# Reshaping a nanobody against a transcriptional regulator

A glutamate stands out among the leucines of a helix on our target, a transcriptional regulator. That helix and the nearby loops form the nanobody's binding site.

Target sequence: MPEISRFLGIIITMYYNDHPPPHFHVRYNQQKAIIDIETLSILEGKLSSRVLALVLEWANLHTAELMDNWEKARLNSPLEKIEPLE

Starting nanobody: EVQLVESGGGVVQPGGSLRLSCAASGFTLSNGIMYWYRQAAGIERELIAAITPNGGANYVDSVKGRFTISRDNSENTMYLQMNSLRAEDTGLYYCARSLRTGPSGSFDLDESSSWGQGTLVTVSS

The two are predicted to dock like this:
Amino acid sequence: MPEISRFLGIIITMYYNDHPPPHFHVRYNQQKAIIDIETLSILEGKLSSRVLALVLEWANLHTAELMDNWEKARLNSPLEKIEPLE
Amino acid sequence: EVQLVESGGGVVQPGGSLRLSCAASGFTLSNGIMYWYRQAAGIERELIAAITPNGGANYVDSVKGRFTISRDNSENTMYLQMNSLRAEDTGLYYCARSLRTGPSGSFDLDESSSWGQGTLVTVSS
């Protein structure tokens, strides 16, 4: 499962050949979630308030890059790292 | 110049409903993520709902299915519809703007202008 970003202990990953809708995976310690790239809504799992806010802020800045990686993953092309939240 | 004003709080019985408003001035509310937080006595503020520029809504488990976040871009106002209120929903409710204001990552982190003054919700048992 390729890691495409990491910041503040939060790990962002994306699977190859995953099911629509376009989404990414989030892990922070025991917390896991799947987030829709287009709406930034949680599709599955849960995150604490702080982790959720950080992930939403990061993803809102990088929606285009996330969609590009989704397309690369669908085509079995190498994914690009996305800049972490600073 | 940036201001957030919460309103709509009050005293309500368990099972009741309230609609909170967050009027924004000095910025366009839909350009960033907007948040609702609440603070019960002796506890730090916790995020309870968020709405993204694309209209995606997120809720913590304790309010999911009971609260609905929304916004009216023509009035530059965000709302929180609270149904089936419980005693544990008692607290001071704040709206907050996104920590970042544009693609370059500049943001307004540490000012009271990122928070409203809060509106008190009391659910009497």
């Amino acid at each position: 499962m390729p890691e495409i970003s990491r910041f503040l202990g939060i790990i962002i990953t994306m699977y190859y050949n995953d099911h629509p809708p376009p989404h990414f995976h989030v892990r922070y310690n025991q917390q896991k979630a799947i987030i829709d790239i287009e709406t930034l809504s949680i599709l599955e799992g849960k995150l604490s308030s702080r982790v959720l806010a950080l992930v939403l802020e990061w993803a809102n800045l990088h929606t285009a890059e996330l969609m590009d990686n989704w397309e690369k993953a669908r085509l079995n092309s190498p994914l690009e790292k996305i800049e972490p939240l600073e | 110049e940036v201001q957030l004003v919460e309103s709509g709080g009050g005293v309500v019985q368990p099972g009741g409903s309230l609609r909170l408003s967050c009027a924004a001035s000095g910025f366009t509310l839909s350009n960033g993520i907007m948040y609702w937080y609440r603070q019960a006595a002796g506890i730090e503020r916790e995020l309870i709902a968020a709405i993204t520029p694309n209209g995606g809504a997120n809720y913590v488990d304790s309010v999911k299915g009971r609260f609905t976040i929304s916004r009216d871009n023509s009035e530059n106002t965000m709302y929180l519809q609270m149904n089936s209120l419980r005693a544990e929903d008692t607290g001071l409710y704040y709206c907050a703007r996104s920590l970042r204001t544009g693609p370059s990552g500049s943001f307004d982190l540490d000012e009271s202008s990122s928070w409203g003054q809060g509106t008190l919700v009391t659910v009497s048992s």

Numbering is sequential along each chain, which makes the glutamate E57. It initially hydrogen-bonds to binder Y35 and S98, with binder I33 packed alongside. All structures and binding outcomes here are computer predictions, not measurements.

## Mutant 1

The P53G/N58V/L99N mutation boosts predicted affinity and gives the new parent. In CDR2, V58 trades hydrogen bonds to the backbone of target L40 and I42 for packing against those residues and L56, plausibly suiting this greasy patch. G53 gives up target N60, and position 99 stays unengaged. No edit can take sole credit.

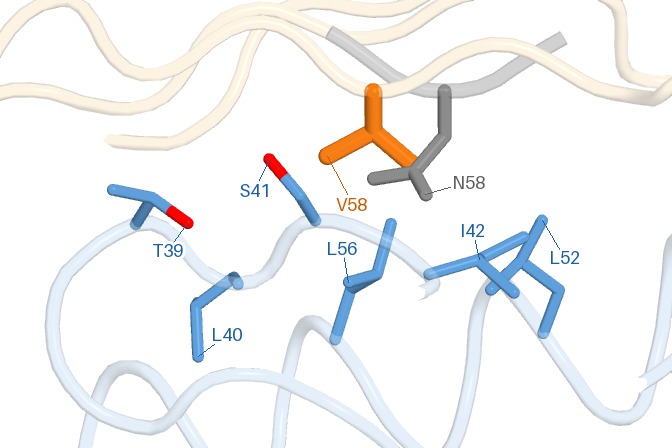
N58V, old side chain gray and new orange, beside target L40, I42 and L56 in blue. These views use one predicted model apiece and draw its polar contacts as dashes; only those that persist from model to model count as bonds in the text.

## Mutant 2

In predicted binding, N99L/F107V is a large improvement and is carried forward. In CDR3, F107 lay against target L54 and E57, whereas V107 meets L85 and pairs backbones with E86. The restored L99, originally idle, now covers target A53, L54 and E57. Shrinking residue 107 may free that surface for the leucine.

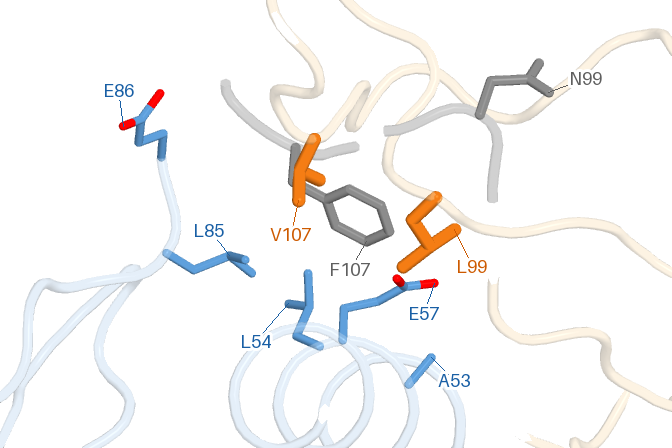
N99L/F107V with target A53, L54, E57, L85 and E86.

## Mutant 3

Against the parent, Y59Q/S106F loses heavily on predicted affinity. F106 settles on target L85 and E86 while binder V107 lets go of both, suggesting competition for the target's tail. In CDR2, Q59 loses only a glancing contact with target I42.

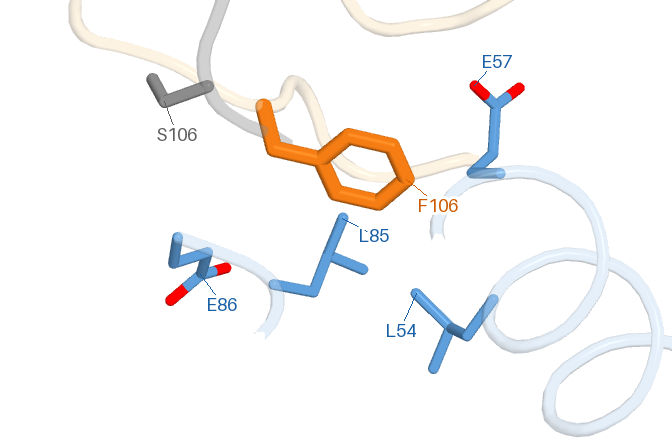
S106F near target L85 and E86.

## Mutant 4

Here R100Y/S106T/V107A sharply lowers modelled binding. Binder residue 100 moves from target L61 to E57 and L85, while T106 and A107 make no lasting contact. Alanine may be too short to hold the tail as valine does.

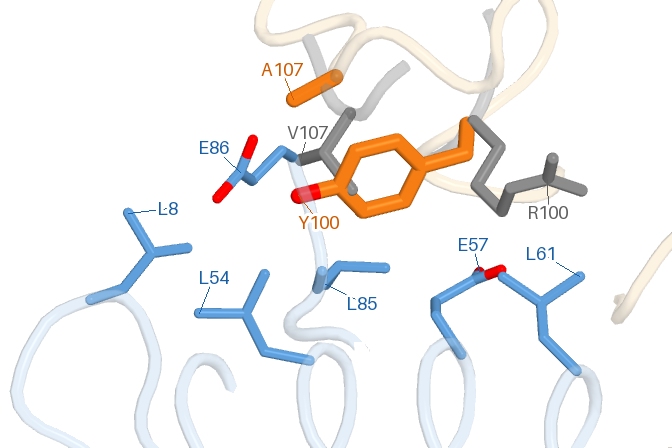
R100Y/V107A with target E57, L61, L85 and E86.

## Mutant 5

What S98Y/R100N does, basically, is greatly reduce predicted binding. Y98 merely leans on target E57 where serine made a hydrogen bond, and N100 drops target L61. Binder Y35 also loses its bond to target A53, so the disturbance apparently spreads beyond CDR3.

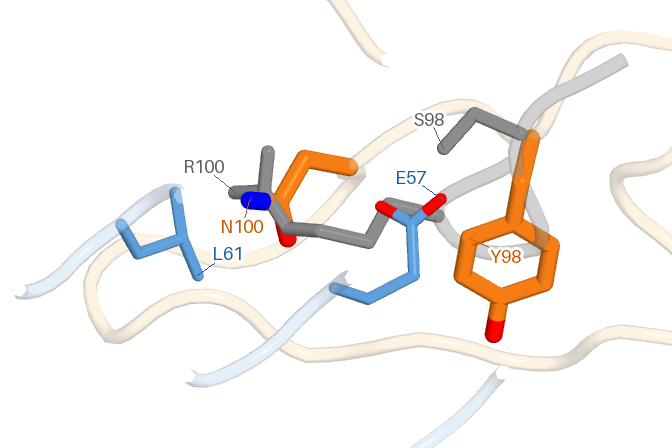
S98Y/R100N beside target E57 and L61.

## Mutant 6

The A50L/V107L change seems to hurt badly in the prediction. The parent's A50 grazes target L56, and V107 rests on target L85. Leucine could crowd either spot, but the mutant cannot be placed reliably, so this is conjecture.

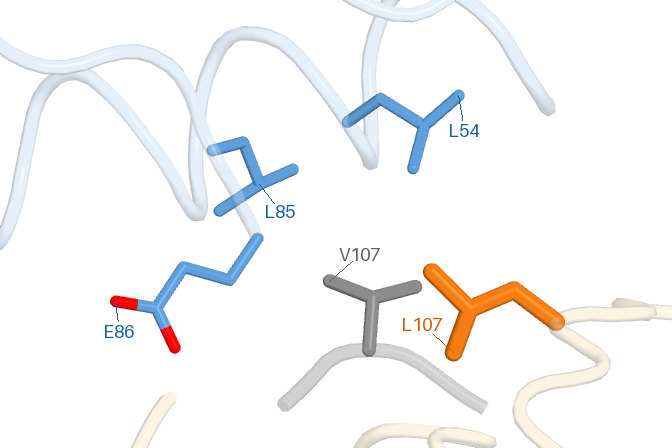
V107L, overlaid on the parent's pose, near target L54, L85 and E86.

## Mutant 7

The Y35R/V58I mutation severely compromises computed affinity, leaving no dependable binding geometry. In the parent's CDR1, Y35 packs against target A53 and hydrogen-bonds to its backbone and to E57. Arginine complements the glutamate's charge but probably cannot reproduce that fit. Any cost of the larger I58 is unresolved.

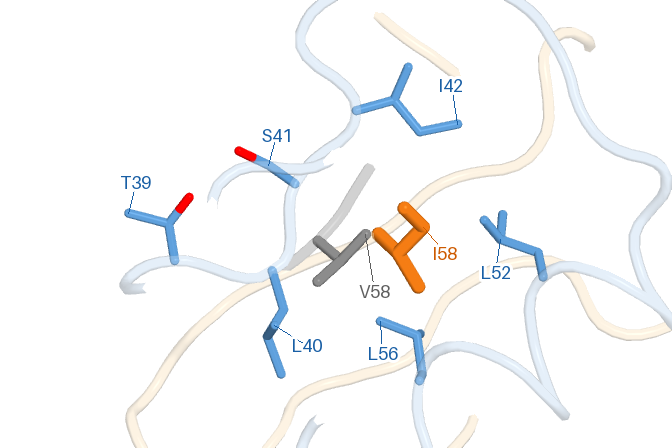
V58I beside target L40, I42 and L56.

## Mutant 8

For predicted binding, S98Y/S106R/L109I is a long step backward. The edits remove the serine that bonds to target E57 and alter residues touching target E86 and L8. The mutant's placement is too uncertain to show which matters.

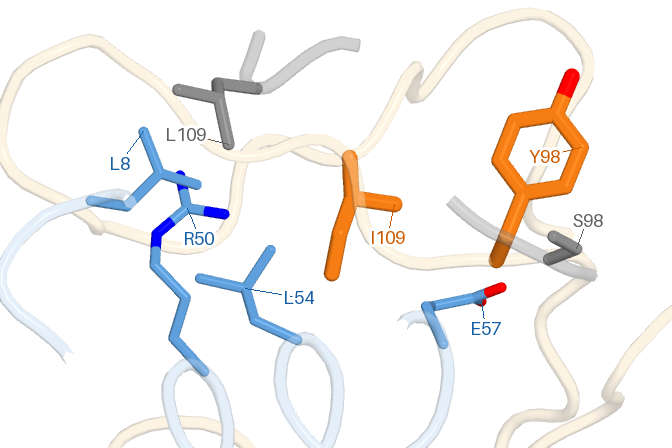
S98Y/L109I, superposed on the parent's pose, with target L8, R50, L54 and E57.

## Mutant 9

The I33P/V58N variant loses to the parent on expected affinity by a wide margin, with no convincing complex. Binder I33 ordinarily covers target L56, E57 and N60, and V58 covers target L40 and L56. Proline may distort CDR1, while asparagine makes a hydrophobic contact polar.

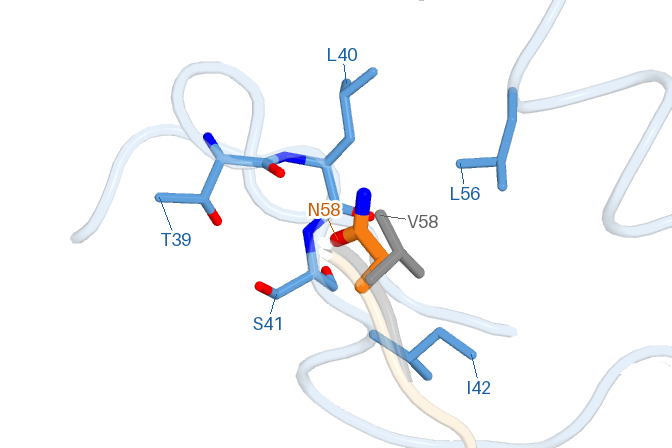
V58N, laid onto the parent's pose, near target L40, I42 and L56.

## Mutant 10

Here L99N/R100F lowers predicted binding steeply. N99 abandons target A53, L54 and E57, and F100 leaves target L61 for L85. L99N was tolerated in mutant 1, when the leucine had no steady contact to lose, so its value probably depends on the surrounding loop.

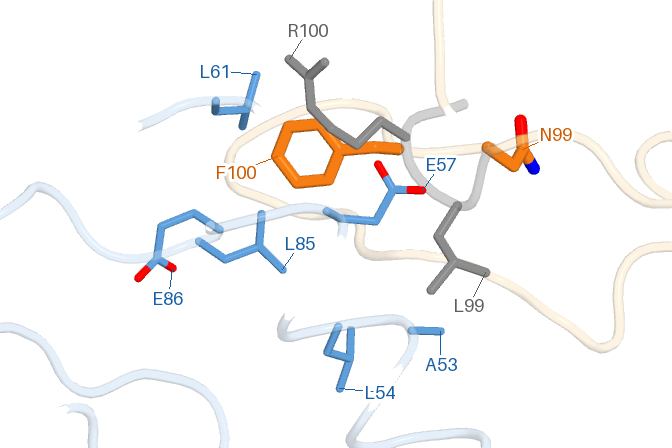
L99N/R100F with target A53, L54, E57, L61 and L85.

## Mutant 11

What Y35R/S106D does is cut modelled binding drastically, and no trustworthy arrangement emerges. The tyrosine bridging target A53 and E57 is gone again. Aspartate might also be repelled by target E86, which binder S106 only brushes.

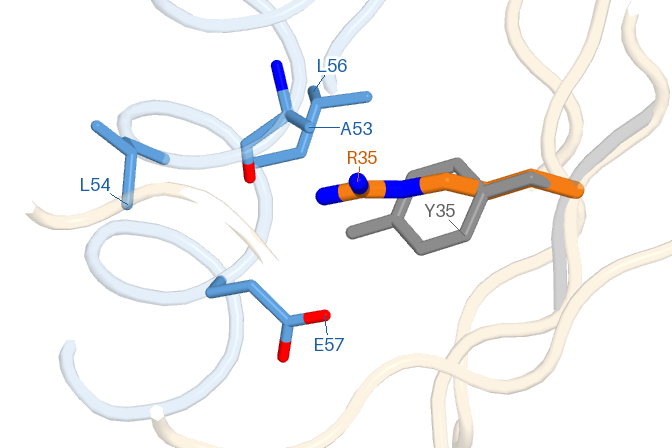
Y35R, overlaid on the parent's pose, beside target A53 and E57.

## Mutant 12

The V58N/V107F change appears to hurt predicted binding greatly. The nanobody shifts, and N58 regains its bonds to the backbone of target L40 and I42. However, F107 releases the tail and binder L99 loses target A53. The recovered hydrogen bonds apparently do not compensate.

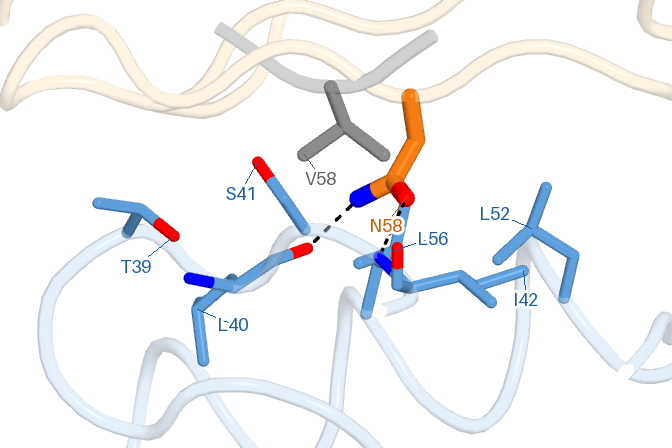
V58N with target L40, S41, I42 and L56.

## Mutant 13

The I33P/S98D/R100E mutation deeply compromises predicted affinity. There is no reliable complex to inspect, but new carboxylates near target E57 would plausibly repel it. Proline also removes the isoleucine that lay across the helix.

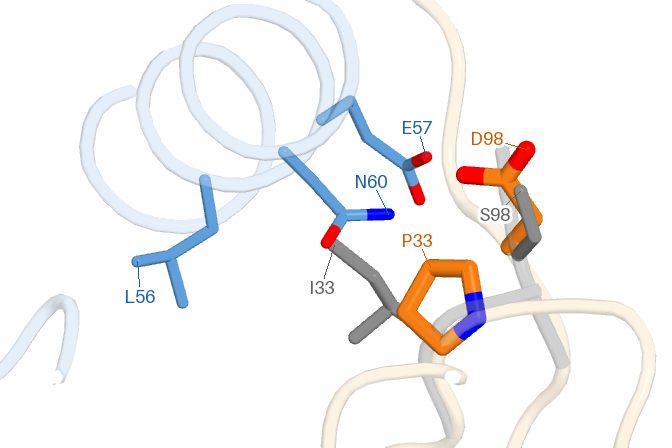
I33P/S98D, superposed on the parent's pose, near target L56, E57 and N60.

## Mutant 14

In computed binding, I33W/Y59V is a major step backward, and the nanobody finds no well-defined position. Binder Y59 only skims target I42, so the likelier cause is tryptophan's bulk where I33 fits against the helix.

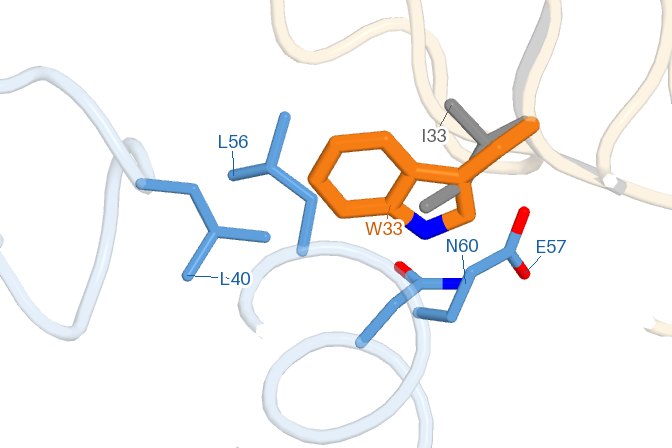
I33W, laid onto the parent's pose, with target L40, L56, E57 and N60.

## Mutant 15

Against the parent, R100Y/S113F loses badly on predicted affinity. Y100 keeps arginine's contact with target L61, and F113 just reaches E57, unlike the serine. Yet the nanobody shifts, parting I33 from target E57 and breaking Y35's bond to target A53. Those indirect losses may explain the drop.

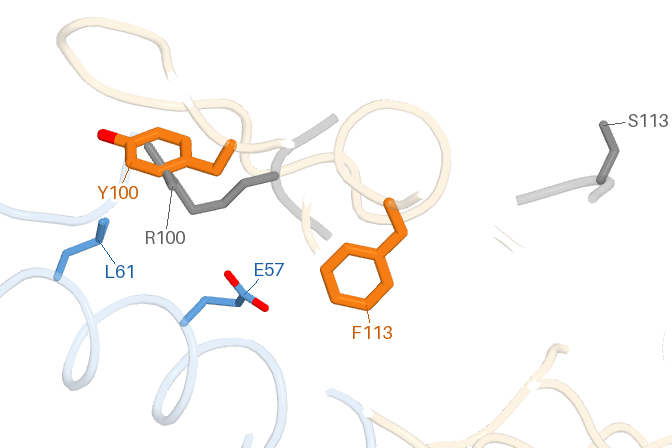
R100Y/S113F beside target E57 and L61.

## Mutant 16

Here T52L/G53P raises predicted binding, and the mutant becomes the parent. Binder residue 52 switches from target N60 to L40, a natural partner for leucine, while the restored P53 takes over N60. This division of labour seems to outweigh binder L109's lost contact with target L8, though neither edit is tested alone.

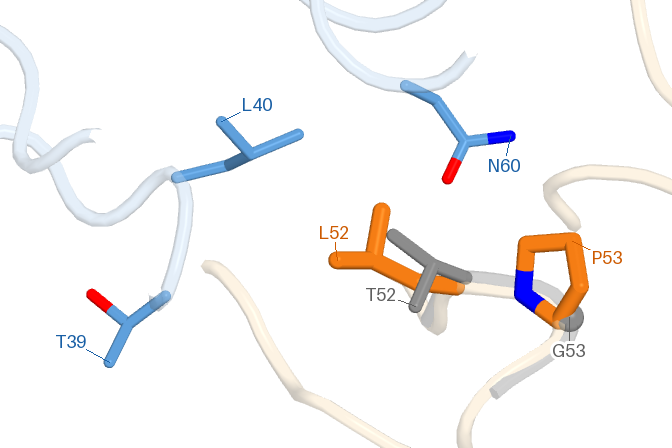
T52L/G53P with target T39, L40 and N60.

## Mutant 17

What Y35N/R100H does is reduce expected binding substantially. N35 fails to hold target A53 or E57, presumably for lack of reach, and H100 only grazes target E57 and L61, where arginine packed. Binder L99 also loses target E57, and V107 its backbone bond to target E86.

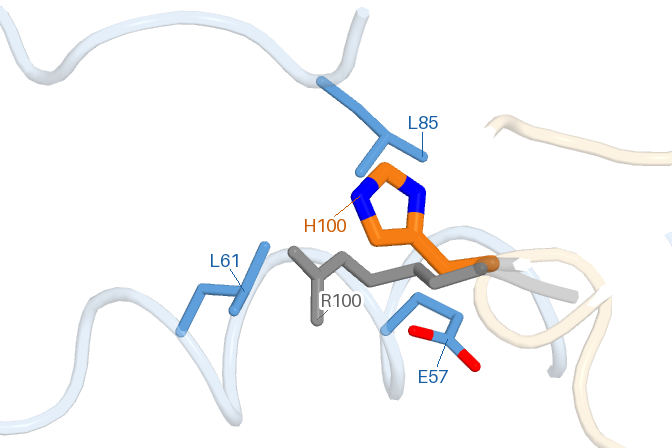
R100H near target E57, L61 and L85.

## What the target wants

The best design is mutant 16, predicted to bind far better than the start, with a confidently modelled interface. Positions 53 and 99 have reverted, leaving T52L/N58V/F107V as the net change.

Final nanobody: EVQLVESGGGVVQPGGSLRLSCAASGFTLSNGIMYWYRQAAGIERELIAAILPNGGAVYVDSVKGRFTISRDNSENTMYLQMNSLRAEDTGLYYCARSLRTGPSGSVDLDESSSWGQGTLVTVSS

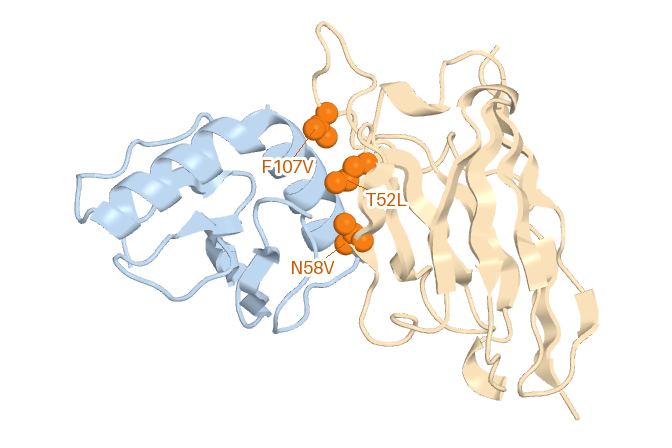
The final complex, target pale blue and binder pale orange, with side chains that differ from the start as orange spheres.

The predictions favor hydroxyl donors for target E57, supplied by binder Y35 and S98, amid close packing. Binder I33 and L99 cover the middle of the helix, framework L47 holds its beginning, and R100 reaches target L61. In CDR2, they favor aliphatic side chains at 52 and 58 against target L40, with proline at 53 against target N60. A compact valine at 107 suits the target's L85 and E86.

The predictions disfavor designs that replace Y35, S98 or R100, put proline or tryptophan at 33, or exchange V107 for something smaller or larger. Because the edits come in groups, these preferences are inferences, but a new contact generally looks unhelpful if it dislodges those holding the helix and tail.